# A nanobody against an HTH cro/C1-type domain

The target is an HTH cro/C1-type domain-containing protein from the Terrabacteria group: MSKVYLKKLGKNIRNARINNGLSQEKLAELIGKTRNYVGMVERAELNVSVKSLFDFAKVLNVEPKEFFEF

The starting binder is a 121-residue nanobody: QVQLQESGGGVVGPGGSLRLACAFSGRGAGNFNMAWFRQTPGEERDFVAAIRAGDGLLSYGDFVEGRFTITRDNAKNTVNLQMNFLKPEDTADYYCAALRLLRIRNQQRYWGQGTQVTVSS

Backbone model:
């Protein structure tokens, strides 16, 4: 159940990153995480924290609620 | 509407160099992040490099390993990819892209037609 939503959330983050013209490595740098962490979030291989979602939103210039618009 | 046209692809030996160019046009083209992707048959497009509008922030895919350099010439409306030390694994169709995020549900991606790069011994 929640895995399906985590996959949709990860896809929204990945697409927002790409459209911002950022590599996973550069996005990770901007939020103080590793490239592997960003990759795992995008692939729904971990349960991303709400704090990290706020950090992603700030760097990617979107409101956090937009990540949940499936 | 943004139009993109790639050029500069070709065949080179391992260790060789190529310079890809992308001419971009259309209203507001300066507001778009410019990027290069590559694709082999049957696979998703891989992120190669990008230069962000506004601040010029550079991004490169992991496999680039310092061998490629993206540059943008706003006066000529071109974005270039200098590729050095080419390997057979770099063989792919290379696509120029113009990218902008207005909202998660309003993302703009425009693609060129691609230019083939072949690295063969």
């Amino acid at each position: 159940m929640s895995k399906v939503y985590l996959k949709k959330l990860g896809k929204n983050i990945r697409n927002a990153r790409i459209n911002n013209g950022l590599s996973q490595e550069k996005l990770a740098e901007l939020i103080g995480k590793t490239r592997n962490y960003v990759g795992m979030v995008e692939r729904a291989e971990l349960n991303v924290s709400v704090k990290s979602l706020f950090d992603f939103a700030k760097v990617l210039n979107v409101e956090p609620k937009e990540f949940f618009e499936f | 509407q943004v139009q993109l046209q790639e050029s500069g692809g070709g065949v080179v030996g391992p260790g060789g160099s190529l310079r890809l160019a992308c001419a971009f046009s259309g209203r507001g083209a300066g507001n778009f992040n410019m990027a290069w992707f590559r694709q082999t048959p049957g696979e998703e497009r891989d992120f190669v490099a990008a230069i962000r509008a506004g601040d010029g922030l550079l991004s490169y895919g992991d496999f680039v390993e310092g061998r490629f350099t993206i540059t943008r010439d706003n006066a000529k409306n071109t974005v270039n990819l200098q590729m050095n030390f080419l390997k057979p694994e770099d063989t792919a169709d290379y696509y120029c892209a113009a990218l902008r995020l207005l909202r998660i549900r309003n993302q703009q991606r425009y693609w060129g037609q691609g230019t083939q790069v072949t690295v063969s011994s």

The site centres on the target helix carrying N12, N15, A16, I18, N19 and N20, and the loop of G21, L22 and S23 that follows it. The binder's CDR3 lies against this helix and reaches target V62, E66, F67 and E69. CDR1 meets the end of the helix, while CDR2 and framework residue F47 cover the loop.

Numbering is sequential along each chain and follows no antibody scheme. Every structure and outcome here is a computed prediction, with nothing measured at the bench.

## Around the helix end and the G21 loop

The first variant changes the binder from S to I at position 59 and R to Y at position 109. S59 hydrogen-bonds to the backbone of target G21 and S23, and R109 hydrogen-bonds to target N15 and N19. The pair ranks far lower than the starting design, and no reliable pose emerges. Lost hydrogen bonds are a plausible cause, though the two substitutions cannot be separated.

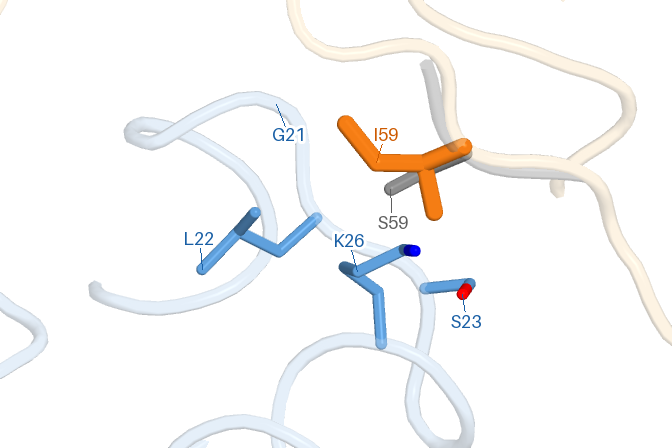
S to I at position 59, laid onto the earlier pose, with the old side chain gray, the new one orange and target G21, L22, S23 and K26 blue. Here and below, any dashes link polar atoms that lie close in one sampled model; the description keeps to bonds found in a majority of the models.

Next, N to D at position 33 accompanies S to N at position 59. Binder N33 hydrogen-bonds to the backbone of target N19 and rests on N20, just before the loop that S59 holds. This variant underperforms heavily in silico, with no convincing placement on the target. Aspartate cannot donate a hydrogen bond to a backbone carbonyl, and asparagine may be too long to replace serine; either could be responsible.

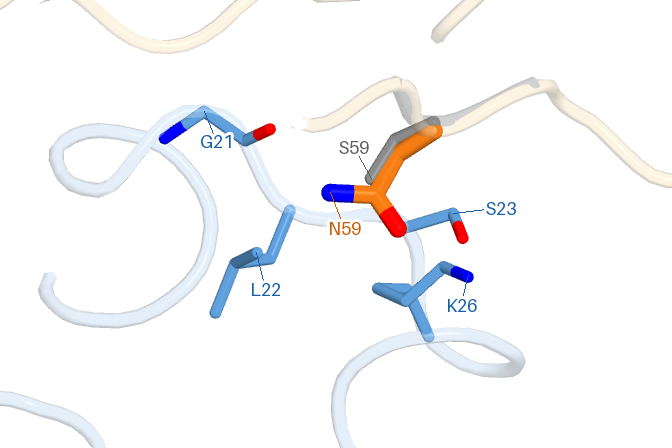
S to N at position 59, laid onto the earlier pose beside target G21, L22, S23 and K26.

In CDR3, Q to H at position 108 replaces a residue whose backbone hydrogen-bonds to target N19. The variant ranks lower. H108 only grazes N19, although binder Q107 gains a hydrogen bond to it. Since the lost bond comes from the main chain, the side chain probably acts indirectly, through the shape of the loop.

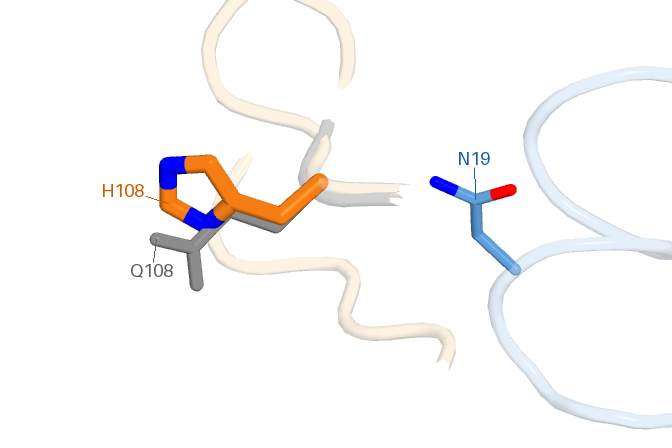
Q to H at position 108, next to target N19.

L to Y at position 101 alters a binder leucine seated among target A16, N19 and V62. The result falls far below the running best, and its pose is uncertain. A compact aliphatic side chain suits an alanine and valine surface, which may have no room for a long ring tipped with a hydroxyl.

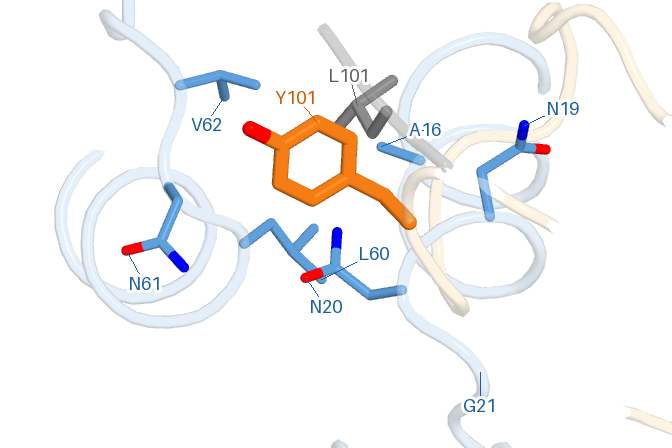
L to Y at position 101, overlaid on the earlier pose near target A16, N19, N20 and V62.

S to W at position 59 changes only the binder serine that bonds to the backbone of target G21 and S23. It underperforms by a wide margin in silico, and no dependable complex is predicted. Isoleucine, asparagine and tryptophan are all larger than serine, so a need for something small here fits each result, though only tryptophan is tested alone.

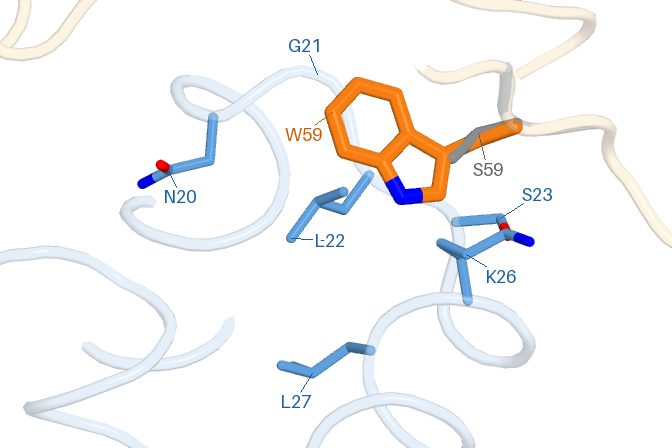
S to W at position 59, placed on the earlier pose with target G21, L22, S23 and K26.

Nearby in CDR2, A to I at position 50 enlarges a side chain that sits against target G21. This ranks far lower, without a well-defined pose. Glycine lets a partner come very close to the main chain, and a branched isoleucine probably prevents that approach.

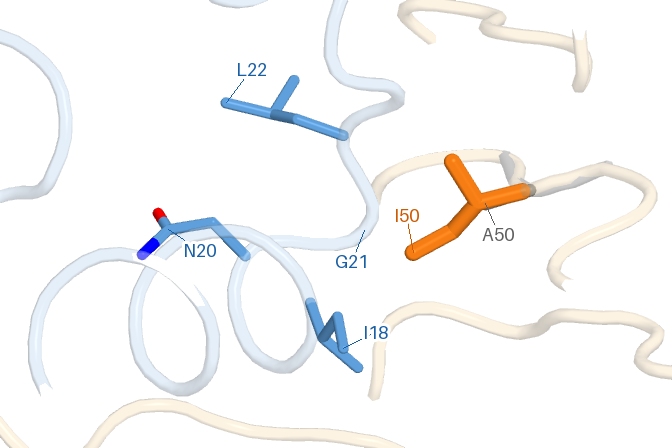
A to I at position 50, laid onto the earlier pose near target I18, N20, G21 and L22.

## CDR1 and the contacts with N19

G to D at position 28 changes a CDR1 residue that has no consistent contact with the target. The variant outperforms the starting design in silico and becomes the running best. D28 makes no steady contact either, but a salt bridge appears elsewhere, between binder E44 and target R14. An effect on loop shape or overall charge is possible; the local contacts do not explain the gain.

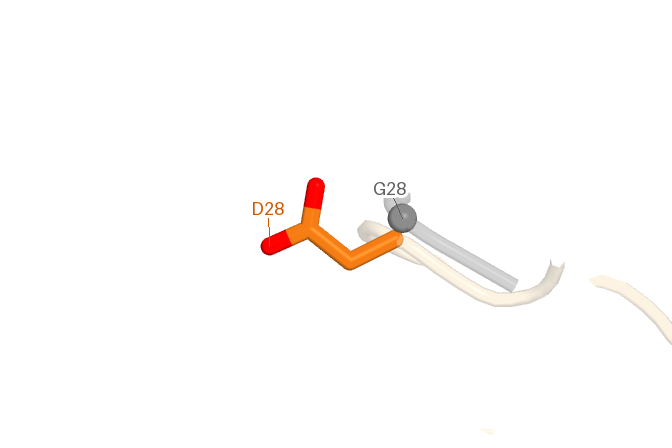
G to D at position 28, with no target residue close enough to draw.

With D28 carried forward, R to N at position 109 shortens the binder side chain that hydrogen-bonds to target N15 and N19 and lies against I18. The design ranks lower. N109 keeps the bond to N19 but reaches neither N15 nor I18. The E44 salt bridge also disappears, as do the backbone bonds from binder Y60 to target S23 and from binder R100 to N19. Asparagine seems to supply some of arginine's polar chemistry without its reach.

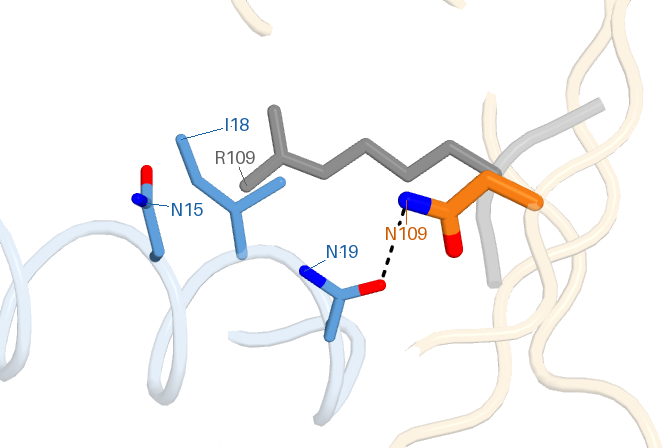
R to N at position 109, with target N15, I18 and N19.

N to Y at position 33 puts a ring in place of the binder amide that bonds to the backbone of target N19. It ranks far below the running best and yields no trustworthy pose. Together with the earlier aspartate variant, this suggests that the helix end favors a compact hydrogen-bond donor.

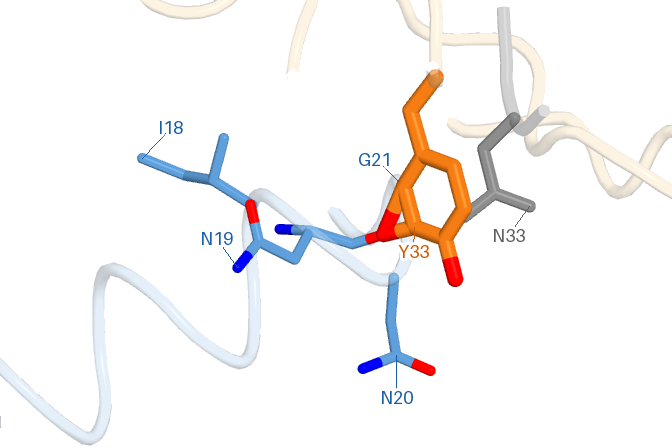
N to Y at position 33, with target I18, N19, N20 and G21.

## CDR3 at the patch around E66 and F67

R to S at position 103 comes with I to L at position 104. Binder R103 leans on target E66 and forms a salt bridge with E69, while I104 contacts target N12, V62, E66 and F67. The combination ranks higher, and both substitutions enter the running best. S103 scarcely meets E66 and the salt bridge is gone. L104 keeps the isoleucine's contacts, including a backbone hydrogen bond to E66, and adds target A16. Either a better leucine fit or removal of the bulky arginine could account for the gain.

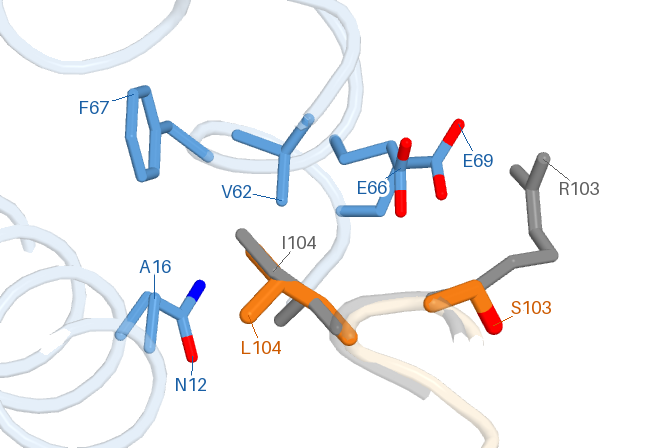
R to S at position 103 and I to L at position 104, with target N12, A16, V62, E66, F67 and E69.

The following variant makes two reversions, D to G at position 28 and L to I at position 104. Binder D28 has no steady partner, whereas L104 occupies the patch around target A16 and F67. The ranking is essentially unchanged, so the running best stands. I104 loses A16, while binder R105 regains contact with target E69, and binder Q107 with target N15. Unless their effects cancel, neither D28 nor L104 matters much over its predecessor in this background.

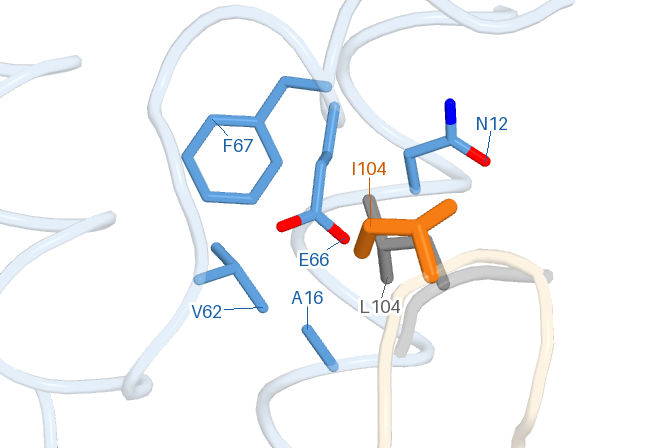
L to I at position 104, among target N12, A16, V62, E66 and F67.

L to E at position 104 introduces a charge where the binder leucine touches target N12, A16, V62, E66 and F67. This underperforms severely in silico. E104 retains N12 and E66, including the backbone bond, but loses the nonpolar A16, V62 and F67. A carboxylate is costly to bury and may be repelled by E66, which would explain why it leaves the hydrophobic patch.

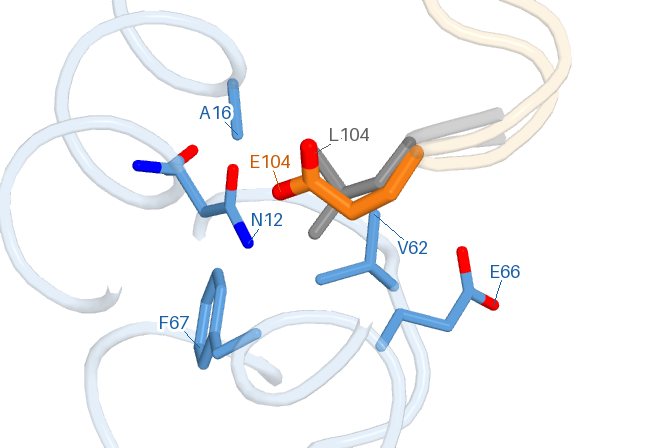
L to E at position 104, facing target N12, A16, V62, E66 and F67.

L to I at position 104, now alone, exchanges the leucine on that same patch for its isomer. The variant ranks about level with the running best and is not kept. I104 holds all the leucine's contacts except target A16, so either aliphatic shape appears to serve. This design differs from the previous running best only by R to S at position 103, which points to that substitution as the source of the paired gain.

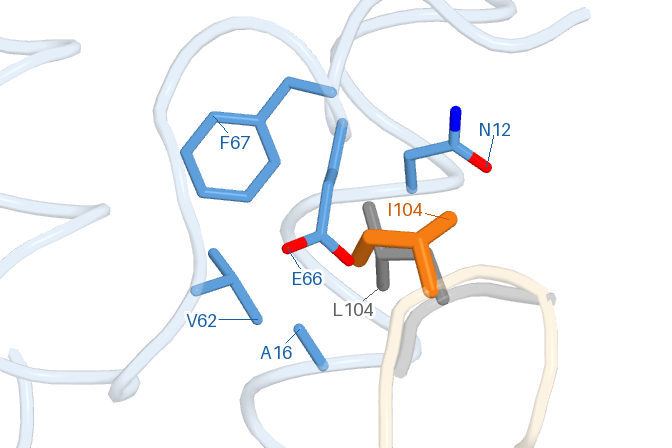
L to I at position 104, shown with target N12, A16, V62, E66 and F67.

## CDR3 along N15 and N19 and out to E69

Q to L at position 107 replaces a binder glutamine that, in the running best, only brushes target N15 and N19. The variant outperforms that design in silico and is carried forward. L107 settles against both asparagines, and the backbone bond from binder Q108 to N19 returns. Binder D62 also no longer sits close to the like charge of target E25, although R109 loses contact with target I18. Leucine probably helps by covering the flat amide faces without competing for their hydrogen bonds.

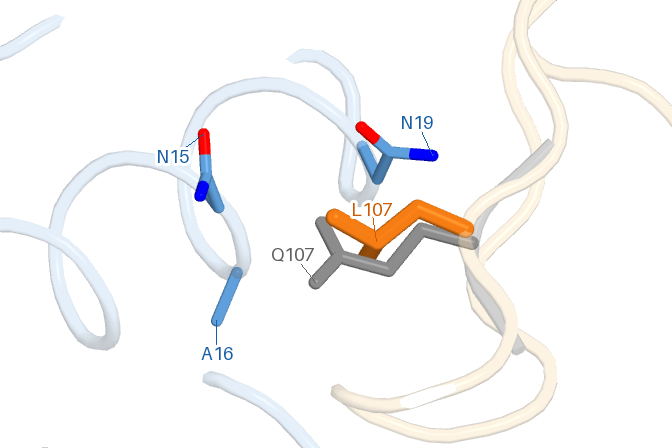
Q to L at position 107, beside target N15, A16 and N19.

R to I at position 109 makes the binder residue that hydrogen-bonds to those same asparagines nonpolar. It ranks far lower, and the binder has no reliable placement. Isoleucine offers neither arginine's length nor its donors. Given the milder loss with asparagine and the poor result for the tyrosine-containing pair, this position seems to need a long, flexible hydrogen-bond donor.

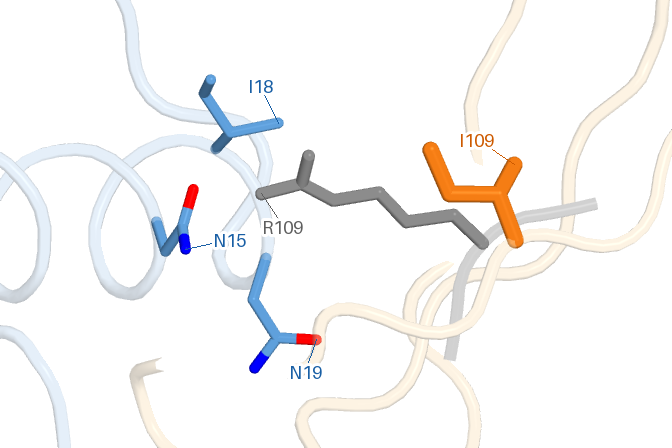
R to I at position 109, near target N15, I18 and N19.

L to S at position 104 is paired with R to H at position 105. Binder L104 now contacts target N12, A16, E66 and F67, and R105 lies against target E69 and hydrogen-bonds to its backbone. In silico the pair underperforms greatly, leaving the pose unresolved. Losing the hydrophobic side chain at 104 would agree with the glutamate result, but the shorter histidine may contribute too.

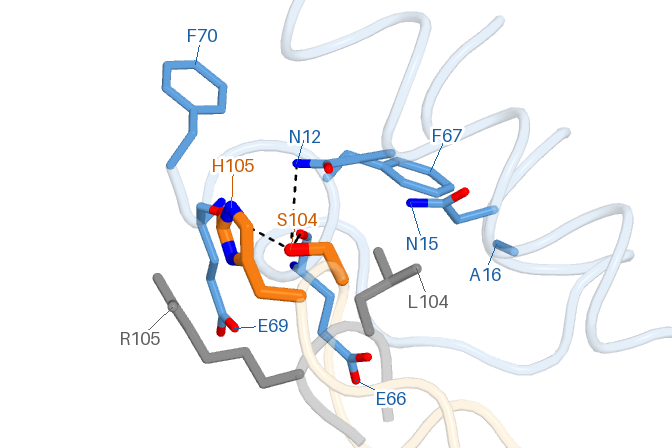
L to S at position 104 and R to H at position 105, with target N12, A16, E66, F67 and E69.

Another variant combines L to M at position 99 with Q to N at position 108. Binder L99 rests on target I18 and N19, and the Q108 backbone bonds to N19. This one ranks lower. M99 preserves the leucine's contacts, whereas N108 hardly reaches N19. The resemblance to the histidine variant makes position 108 the likelier cause, though the methionine cannot be excluded.

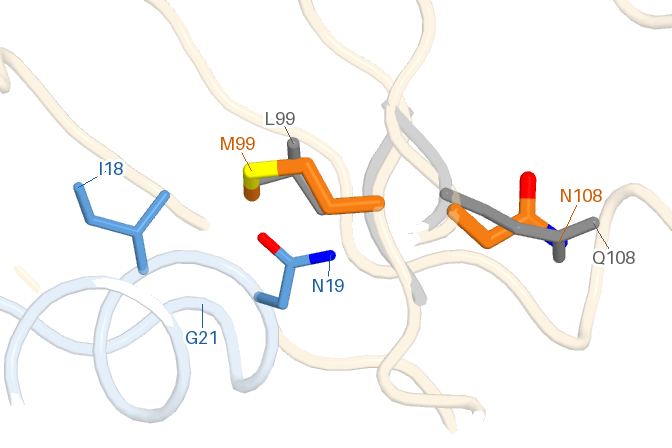
L to M at position 99 and Q to N at position 108, with target I18, N19 and G21.

## The whole interface

The best design overall carries G to D at position 28, R to S at position 103, I to L at position 104 and Q to L at position 107. It ranks far higher than the start, and its interface is predicted with confidence.

Its sequence is: QVQLQESGGGVVGPGGSLRLACAFSGRDAGNFNMAWFRQTPGEERDFVAAIRAGDGLLSYGDFVEGRFTITRDNAKNTVNLQMNFLKPEDTADYYCAALRLLSLRNLQRYWGQGTQVTVSS

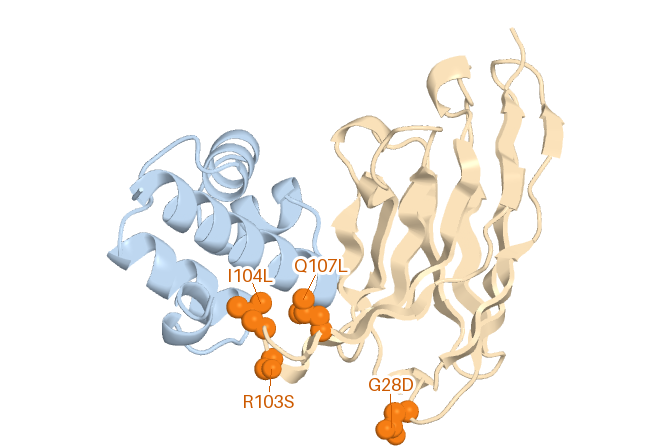
The final complex, with the target pale blue, the binder pale orange and the side chains that differ from the start as orange spheres.

The predictions favor a binder that surrounds target N19 with both hydrogen bonds and nonpolar cover. The bonds come from a compact amide at 33, arginine at 109 and the backbones of 100 and 108, with glutamine preferred at 108. Leucines at 99, 101 and 107 provide the cover. Against the target's G21 to S23 loop, small residues are favored, alanine at 50 and serine at 59, alongside F47.

On the patch around target F67, position 104 does about equally well with leucine or isoleucine, and its neighbour at 103 appears better as serine even at the cost of a salt bridge. The case for aspartate at 28 is uncertain. The substitutions to avoid, by these predictions, are added bulk at 33, 50, 59 or 101, a charged or probably any small polar residue at 104, and replacement of the arginine at 109.